# A helical minibinder against a halobacterial DUF7344 protein

The starting design is a helical minibinder of 65 residues that rests its first two helices, and the loop between them, against a DUF7344 domain-containing protein from Halobacteria. All structures and binding outcomes described here come from computation, not measurement.

Target sequence: MDKSDAFRVLASADRQYLFYELIERDGASTVETLSQQVAGRRHRTTPGNVTNAEIDRTRVRLAHIHLPKFLEQNIVDVDWADGSIAFTEDADIDLLLEAAAELEQWPPEPQREPLLVSRS

Starting binder sequence: MEKIIKEVMKEWDVDEEEAATLLINVVGFLEKQAKKFRKDNKMSKKEFKKFIKEVEKHLKKLEKQ

In silico complex, binder last:
């Protein structure tokens, strides 16, 4: 992966959110968790306030648009059976961080836990 | 093709490249969704295969830009 490839991977707000959330979670997460977190950021609200319909749309976008772009560059491994996602050993995280630092919107703001999670 | 791509862009809040990708990966490969799409758009299987091939060609053109 070269820097031009890194910019292409990060040429989506959802992919920037996805990359940031993976970093904040020590390089490992799940499709379900990332769908909630990315949906919250996309709608500028907390994950608990996002409707199930929008979480499902985010899951579709992640599975069929965004994760394939990370897979093509060998950035992540995805276990589709349980939805686990982790950075690969070969992932050039430093190059991605370098490219991300040139973007106006990077880093995304920290996301807060919703106060009334059990109600959403 | 252009009309359908724009409808996907609006419904899914995605750009043109992403809309083409969704059509291929969801409608083009998932049998249940392909059948619904053909019914909704009154397409034969032959017309559908041609449509998906055109979307694939369009996506490759967009990816080179």
């Amino acid at each position: 992966m070269d820097k031009s490839d890194a910019f292409r991977v990060l040429a989506s707000a959802d992919r920037q959110y996805l990359f940031y959330e993976l970093i904040e979670r020590d390089g490992a997460s799940t499709v379900e968790t990332l769908s909630q977190q990315v949906a919250g950021r996309r709608h500028r609200t907390t994950p608990g306030n996002v409707t199930n319909a929008e979480i499902d749309r985010t899951r579709v976008r992640l599975a069929h648009i965004h994760l394939p772009k990370f897979l093509e560059q060998n950035i992540v491994d995805v276990d589709w059976a349980d939805g686990s996602i982790a950075f690969t050993e070969d992932a050039d995280i430093d190059l991605l961080l370098e490219a991300a630092a040139e973007l106006e919107q990077w880093p995304p703001e920290p996301q807060r836990e919703p106060l009334l999670v059990s109600r959403s | 093709m252009e009309k359908i791509i724009k409808e996907v862009m609006k419904e899914w809040d995605v750009d043109e490249e992403e809309a083409a990708t969704l059509l291929i990966n969801v409608v083009g490969f998932l049998e249940k969704q392909a059948k619904k799409f053909r019914k909704d758009n009154k397409m034969s299987k032959k017309e559908f295969k041609k449509f998906i091939k055109e979307v694939e060609k369009h996506l490759k053109k967009l990816e080179k830009q």

In the binder's helix 1, the backbone of Glu11 hydrogen-bonds to target Arg57, while Trp12 lies against target Arg57 and Val60 and makes a backbone hydrogen bond to target Arg61. In the loop, Asp13 holds target Arg42 through a salt bridge and a backbone hydrogen bond, and Val14 leans on target Arg61.

In helix 2, binder Glu17 forms a salt bridge with target Lys69, and binder Glu18, Thr21 and Leu22 gather around target Ile65. Further along, binder Asn25 and Val26 meet target His64, with Asn25 also hydrogen-bonding to its backbone. Each round mutates the running best, initially this design, and is compared with it.

## Helix 2 and the loop before it

Round 1 puts isoleucine in place of Glu18, and predicted affinity decreases sharply. The glutamate lies against target Ile65, but the variant cannot be placed reliably on the target. Although isoleucine seems a natural partner for another isoleucine, the result suggests that the site prefers an acid, perhaps because target Arg15 is nearby.

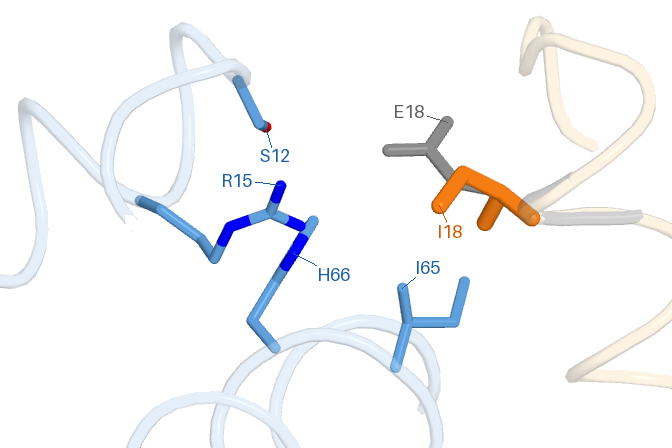
Isoleucine in place of Glu18, laid onto the earlier pose near target Arg15 and Ile65, with the old side chain gray, the new one orange and target residues blue. The close-ups each come from a single predicted structure, whose polar contacts are dashed; the text counts only contacts that most of the models share.

Round 2 combines phenylalanine in place of Leu22 with asparagine in place of Val26. Predicted affinity decreases. The original helix 2 residues cover target Ile65 and His64, respectively, and the variant has no dependable binding arrangement. Either the larger ring or the new polar amide could be responsible.

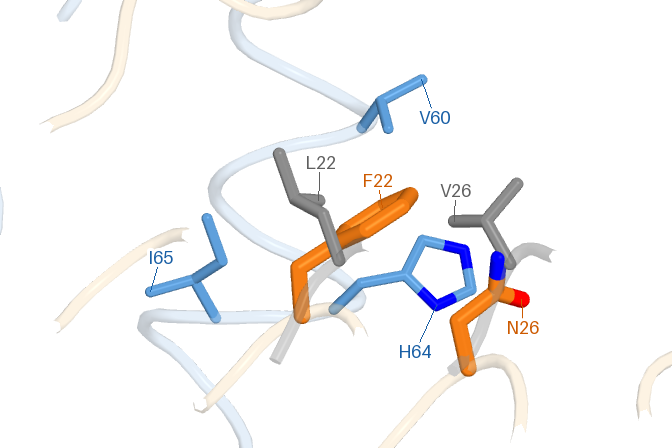
Phenylalanine in place of Leu22 and asparagine in place of Val26, with target Val60, His64 and Ile65.

In round 3, methionine in place of Glu18 and glutamate in place of Val26 bring a large decrease in predicted affinity. An acid disappears beside target Ile65 and another appears at the position facing target His64. The complex becomes uncertain, and this round cannot separate the two effects.

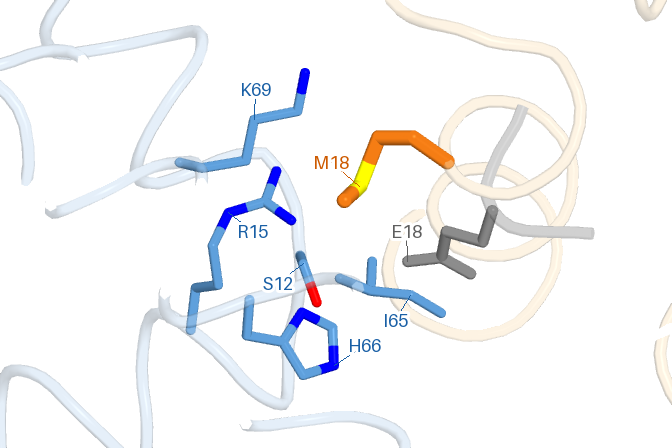
Methionine in place of Glu18, with target Arg15, Ile65 and Lys69.

Round 4 moves to the loop, with tryptophan in place of Asp13, and predicted affinity decreases. A neutral indole cannot reproduce the aspartate's salt bridge to target Arg42. That loss is a plausible cause, though the variant's position is too uncertain to show what the ring does instead.

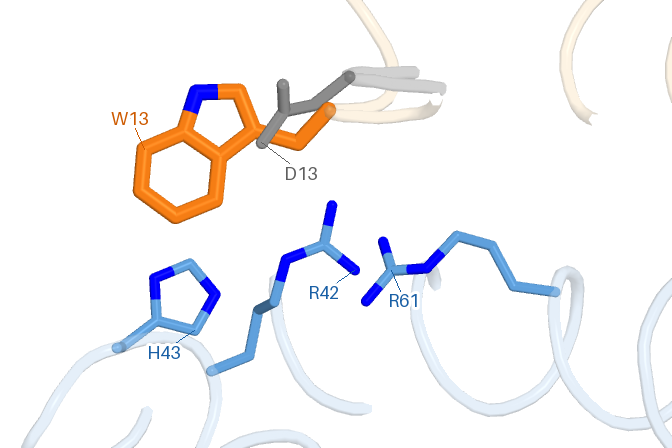
Tryptophan in place of Asp13, with target Arg42, His43 and Arg61.

With arginine in place of Leu22 in round 5, predicted affinity decreases steeply. Leucine offers a hydrophobic surface to target Ile65, whereas the variant finds no reliable fit. A positive charge probably sits poorly against this nonpolar patch, especially with target Arg57 and Arg61 in the neighbourhood.

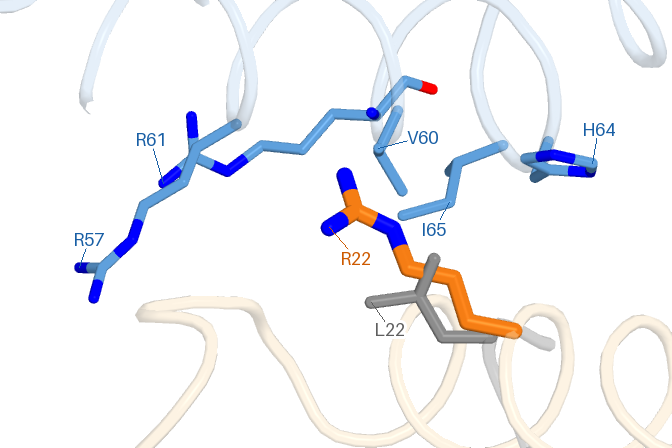
Arginine in place of Leu22, laid onto the earlier pose near target Val60, Arg61, His64 and Ile65.

Round 6 tries arginine in place of Glu18. The decrease in predicted affinity is large. This mutation reverses the charge of a side chain resting on target Ile65, and no trustworthy complex emerges. Repulsion from target Arg15 could add to the cost of removing the acid.

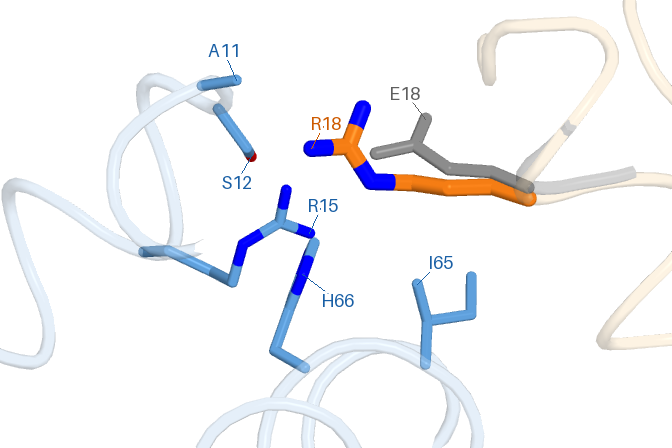
Arginine in place of Glu18, laid onto the earlier pose near target Ser12, Arg15 and Ile65.

Alanine in place of Asp13, in round 7, decreases predicted affinity greatly. The carboxylate that pairs with target Arg42 is gone, and the binder's placement becomes doubtful. Since both a small and a large neutral residue fare poorly here, missing charge is a likelier common cause than crowding.

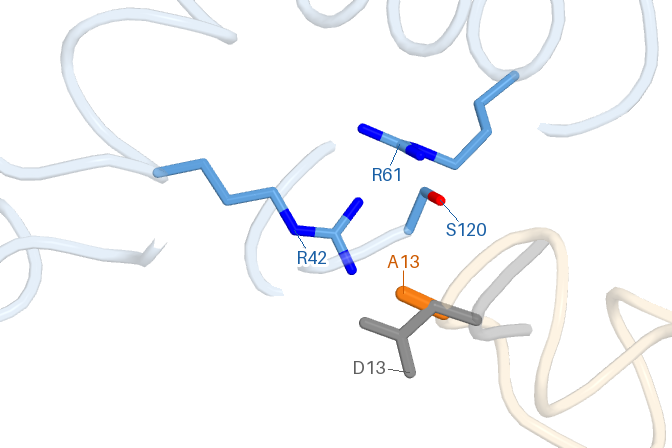
Alanine in place of Asp13, with target Arg42 and Arg61.

Round 8 puts alanine in place of Val14, and predicted affinity decreases markedly. Valine reaches from the loop to target Arg61; with alanine, the binding arrangement is unresolved. The branched side chain may supply useful contact area or help the loop keep its shape.

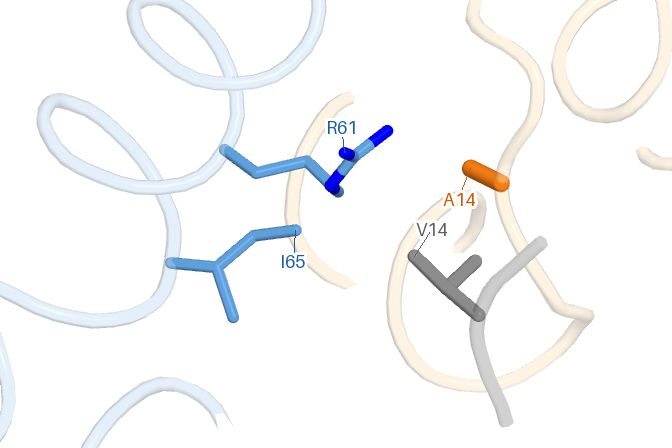
Alanine in place of Val14, with target Arg61 and Ile65.

## The face formed by helices 1 and 2

Round 9 pairs glutamate in place of Trp12 with leucine in place of Glu18. Predicted affinity decreases sharply. The variant lacks both the ring that covers target Arg57 and Val60 and the acid beside target Ile65, and it cannot be positioned with confidence. The share due to each mutation is unknown.

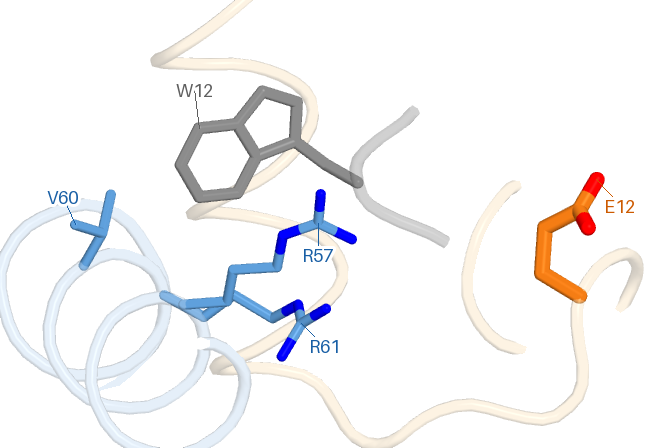
Glutamate in place of Trp12, laid onto the earlier pose near target Arg57, Val60 and Arg61.

In round 10, threonine in place of Val26 leaves predicted affinity essentially unchanged. Threonine has nearly the shape of valine and keeps the contact with target His64, although binder Thr21 loses touch with target Ile65. The position appears to tolerate a hydroxyl group without benefiting from it. The starting design remains the running best.

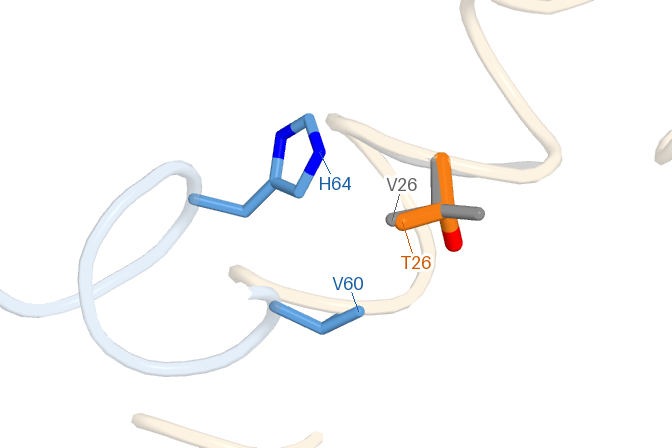
Threonine in place of Val26, with target Val60 and His64.

Round 11 tests methionine in place of Glu18 alone, and predicted affinity decreases heavily. Methionine is long and flexible enough to imitate glutamate's contact with target Ile65, yet the variant has no well-defined placement. This again points to the charge, and it shows that the methionine could suffice to explain round 3.

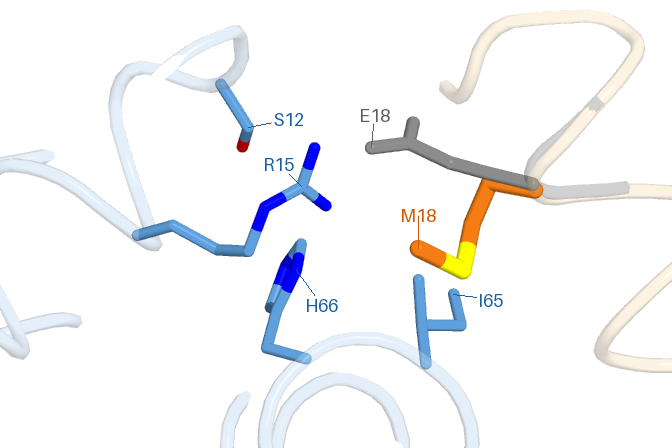
Methionine in place of Glu18, laid onto the earlier pose near target Arg15, Ile65 and His66.

For round 12, phenylalanine in place of Trp12 accompanies glycine in place of Asp13. The result is a decrease in predicted affinity. The ring facing target Arg57 and Val60 shrinks, the acid facing target Arg42 disappears, and the loop probably becomes more flexible. The modelled complex is unreliable, and neither mutation can be singled out.

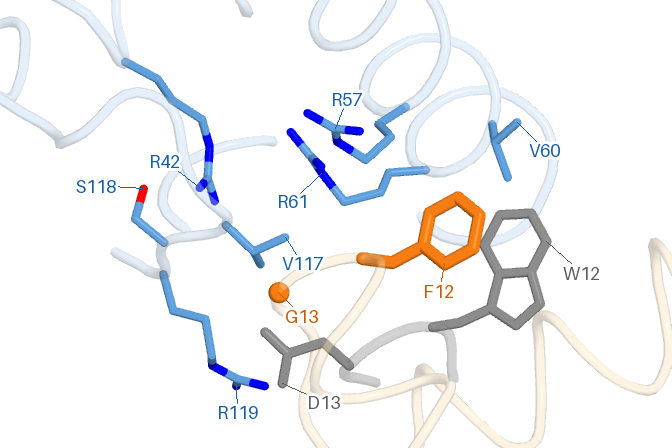
Phenylalanine in place of Trp12 and glycine in place of Asp13, with target Arg42, Arg57, Val60 and Arg61.

Round 13 puts arginine in place of Val26, and predicted affinity increases. Valine reaches only target His64, while arginine lies against target Val60 as well. Its long hydrocarbon stem can cover nonpolar surface while its charged tip stays in water, so the gain probably comes from a reach that valine and threonine lack. This variant becomes the running best.

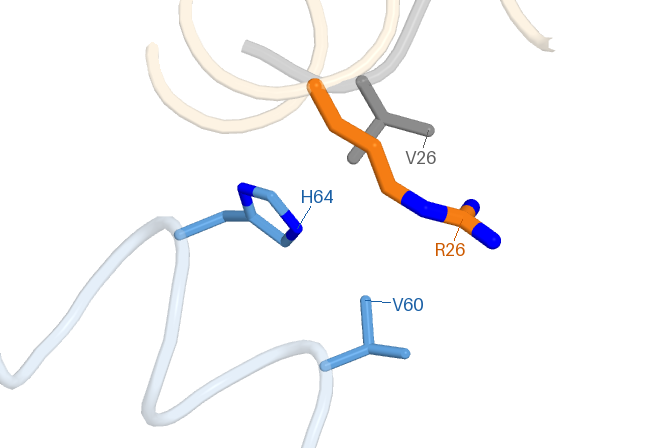
Arginine in place of Val26, with target Val60 and His64.

With aspartate in place of Glu18 in round 14, predicted affinity increases. The shorter acid keeps the contact with target Ile65 and adds a salt bridge to target Arg15. Elsewhere, binder Trp12 settles against target Arg61, and target Arg8 gains a salt bridge from binder Glu17 and a hydrogen bond to the backbone of binder Gln65. A salt bridge between binder Glu63 and target Lys69 is lost.

Together with the isoleucine, methionine and arginine variants, this suggests that position 18 needs a negative charge and that aspartate places it better. Asp18 joins Arg26 in the running best.

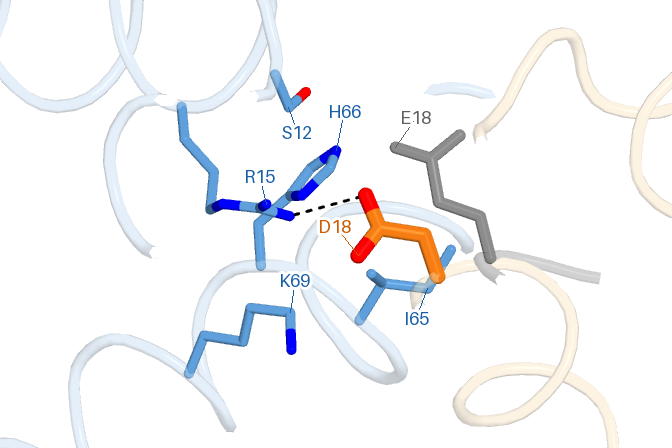
Aspartate in place of Glu18, with target Arg15, Ile65 and Lys69.

## The rim and the centre of the interface

Round 15 introduces glutamine in place of Leu62, in the binder's helix 4. Predicted affinity decreases. Both side chains only graze target Arg8, so the contacts do not explain the result. Leucine may help hold the binder's own helices together.

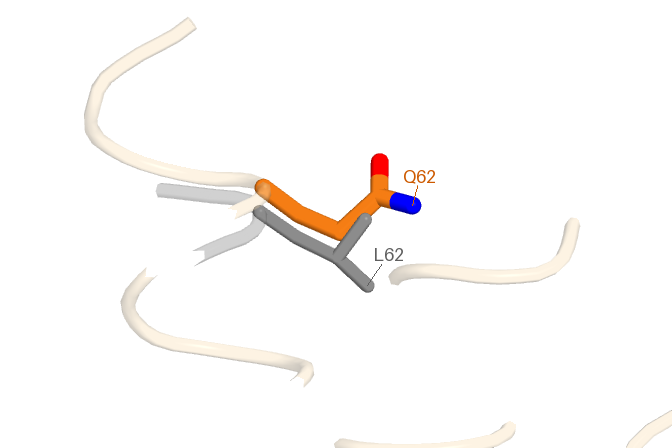
Glutamine in place of binder Leu62, with no target residue near enough to be drawn.

Glutamine in place of Asn25, in round 16, causes a large decrease in predicted affinity. Asparagine rests against target His64 and hydrogen-bonds to its backbone, whereas the variant cannot be placed dependably. Glutamine carries the same amide one carbon further out, which probably spoils the geometry of that bond.

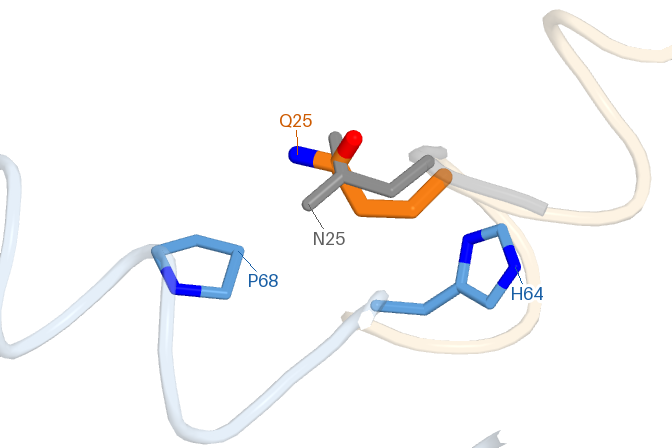
Glutamine in place of Asn25, with target His64 and Pro68.

Round 17 tests phenylalanine in place of Trp12 alone, and predicted affinity decreases steeply. The smaller ring still meets target Arg57 and Val60, and the backbone hydrogen bond to target Arg61 survives, but the packing against that arginine is lost. Binder Glu11 also loses its bond to target Arg57, and binder Glu17 its salt bridges to target Arg8 and Lys69. New contacts from binder Val14 to target Arg61 and binder Leu22 to target Val60 do not compensate. The full indole seems to help seat the whole interface.

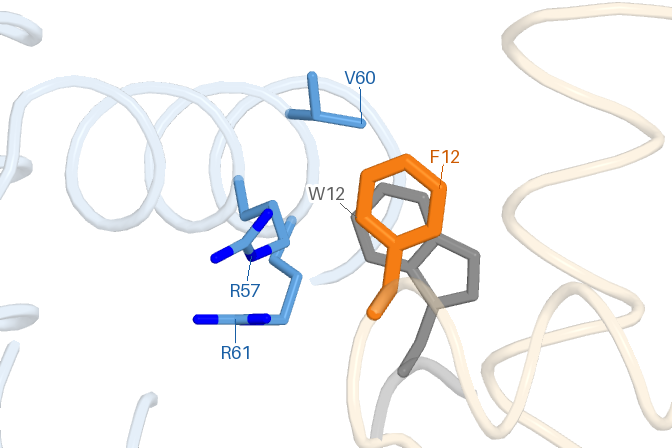
Phenylalanine in place of Trp12, with target Arg57, Val60 and Arg61.

Round 18 combines lysine in place of Glu7, in helix 1, with lysine in place of Phe29, in a loop. Predicted affinity increases. Neither position touches the target consistently before or after, so direct contacts offer no explanation. An effect on the binder's own fold or surface is possible, but neither mutation can be credited alone. Both enter the running best.

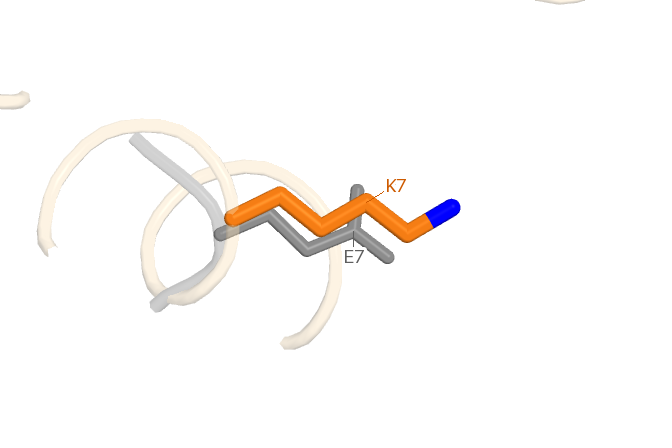
Lysine in place of binder Glu7, with no target residue near enough to be drawn.

In round 19, valine returns in place of Arg26, and predicted affinity decreases greatly. The short side chain keeps its contact with target His64 but no longer reaches target Val60. This reversal supports the reading of round 13, and the running best keeps its arginine.

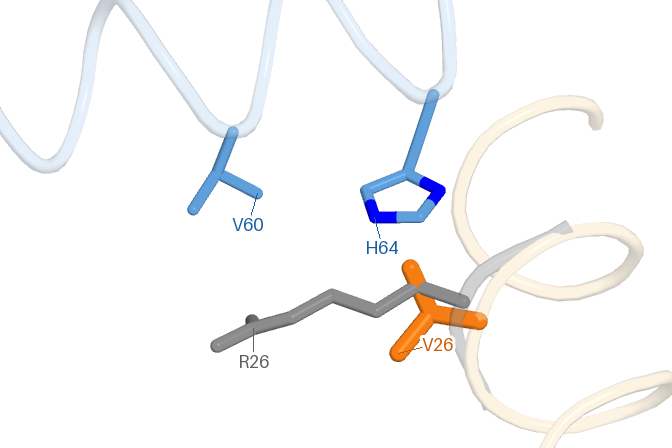
Valine in place of Arg26, with target Val60 and His64.

## The interface as a whole

The best design overall is the variant from round 18, which carries Lys7, Asp18, Arg26 and Lys29. Its predicted affinity is far higher than that of the starting design, and its interface is modelled with confidence.

Final binder sequence: MEKIIKKVMKEWDVDEEDAATLLINRVGKLEKQAKKFRKDNKMSKKEFKKFIKEVEKHLKKLEKQ

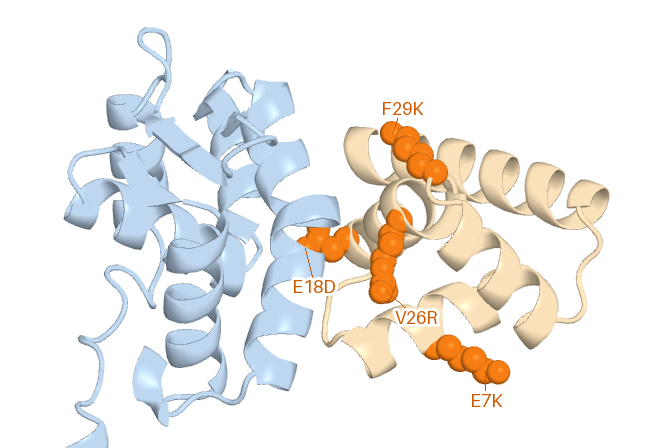
The whole final complex, with the target pale blue, the binder pale orange and the side chains that differ from the start as orange spheres.

The predictions favor a binder that covers target Val60, His64 and Ile65 while offering acids to the basic residues around them. On the binder, that means a broad tryptophan ring at position 12, a nonpolar leucine at 22, a short asparagine amide at 25 and a long arginine at 26. Aspartates at 13 and 18 pair with target Arg42 and Arg15, and binder Glu17 pairs with target Lys69. Binder Val14 and Leu62 are also worth keeping, as is the pair Lys7 and Lys29, although none makes a steady contact in the final complex.

The predictions disfavor removing the acid at binder position 13 or 18, placing arginine at 18 or 22, and shrinking the side chain at 12 or 14. They also favor exact fit over general resemblance: phenylalanine at 12 and glutamine at 25 look conservative, yet both are changes to avoid.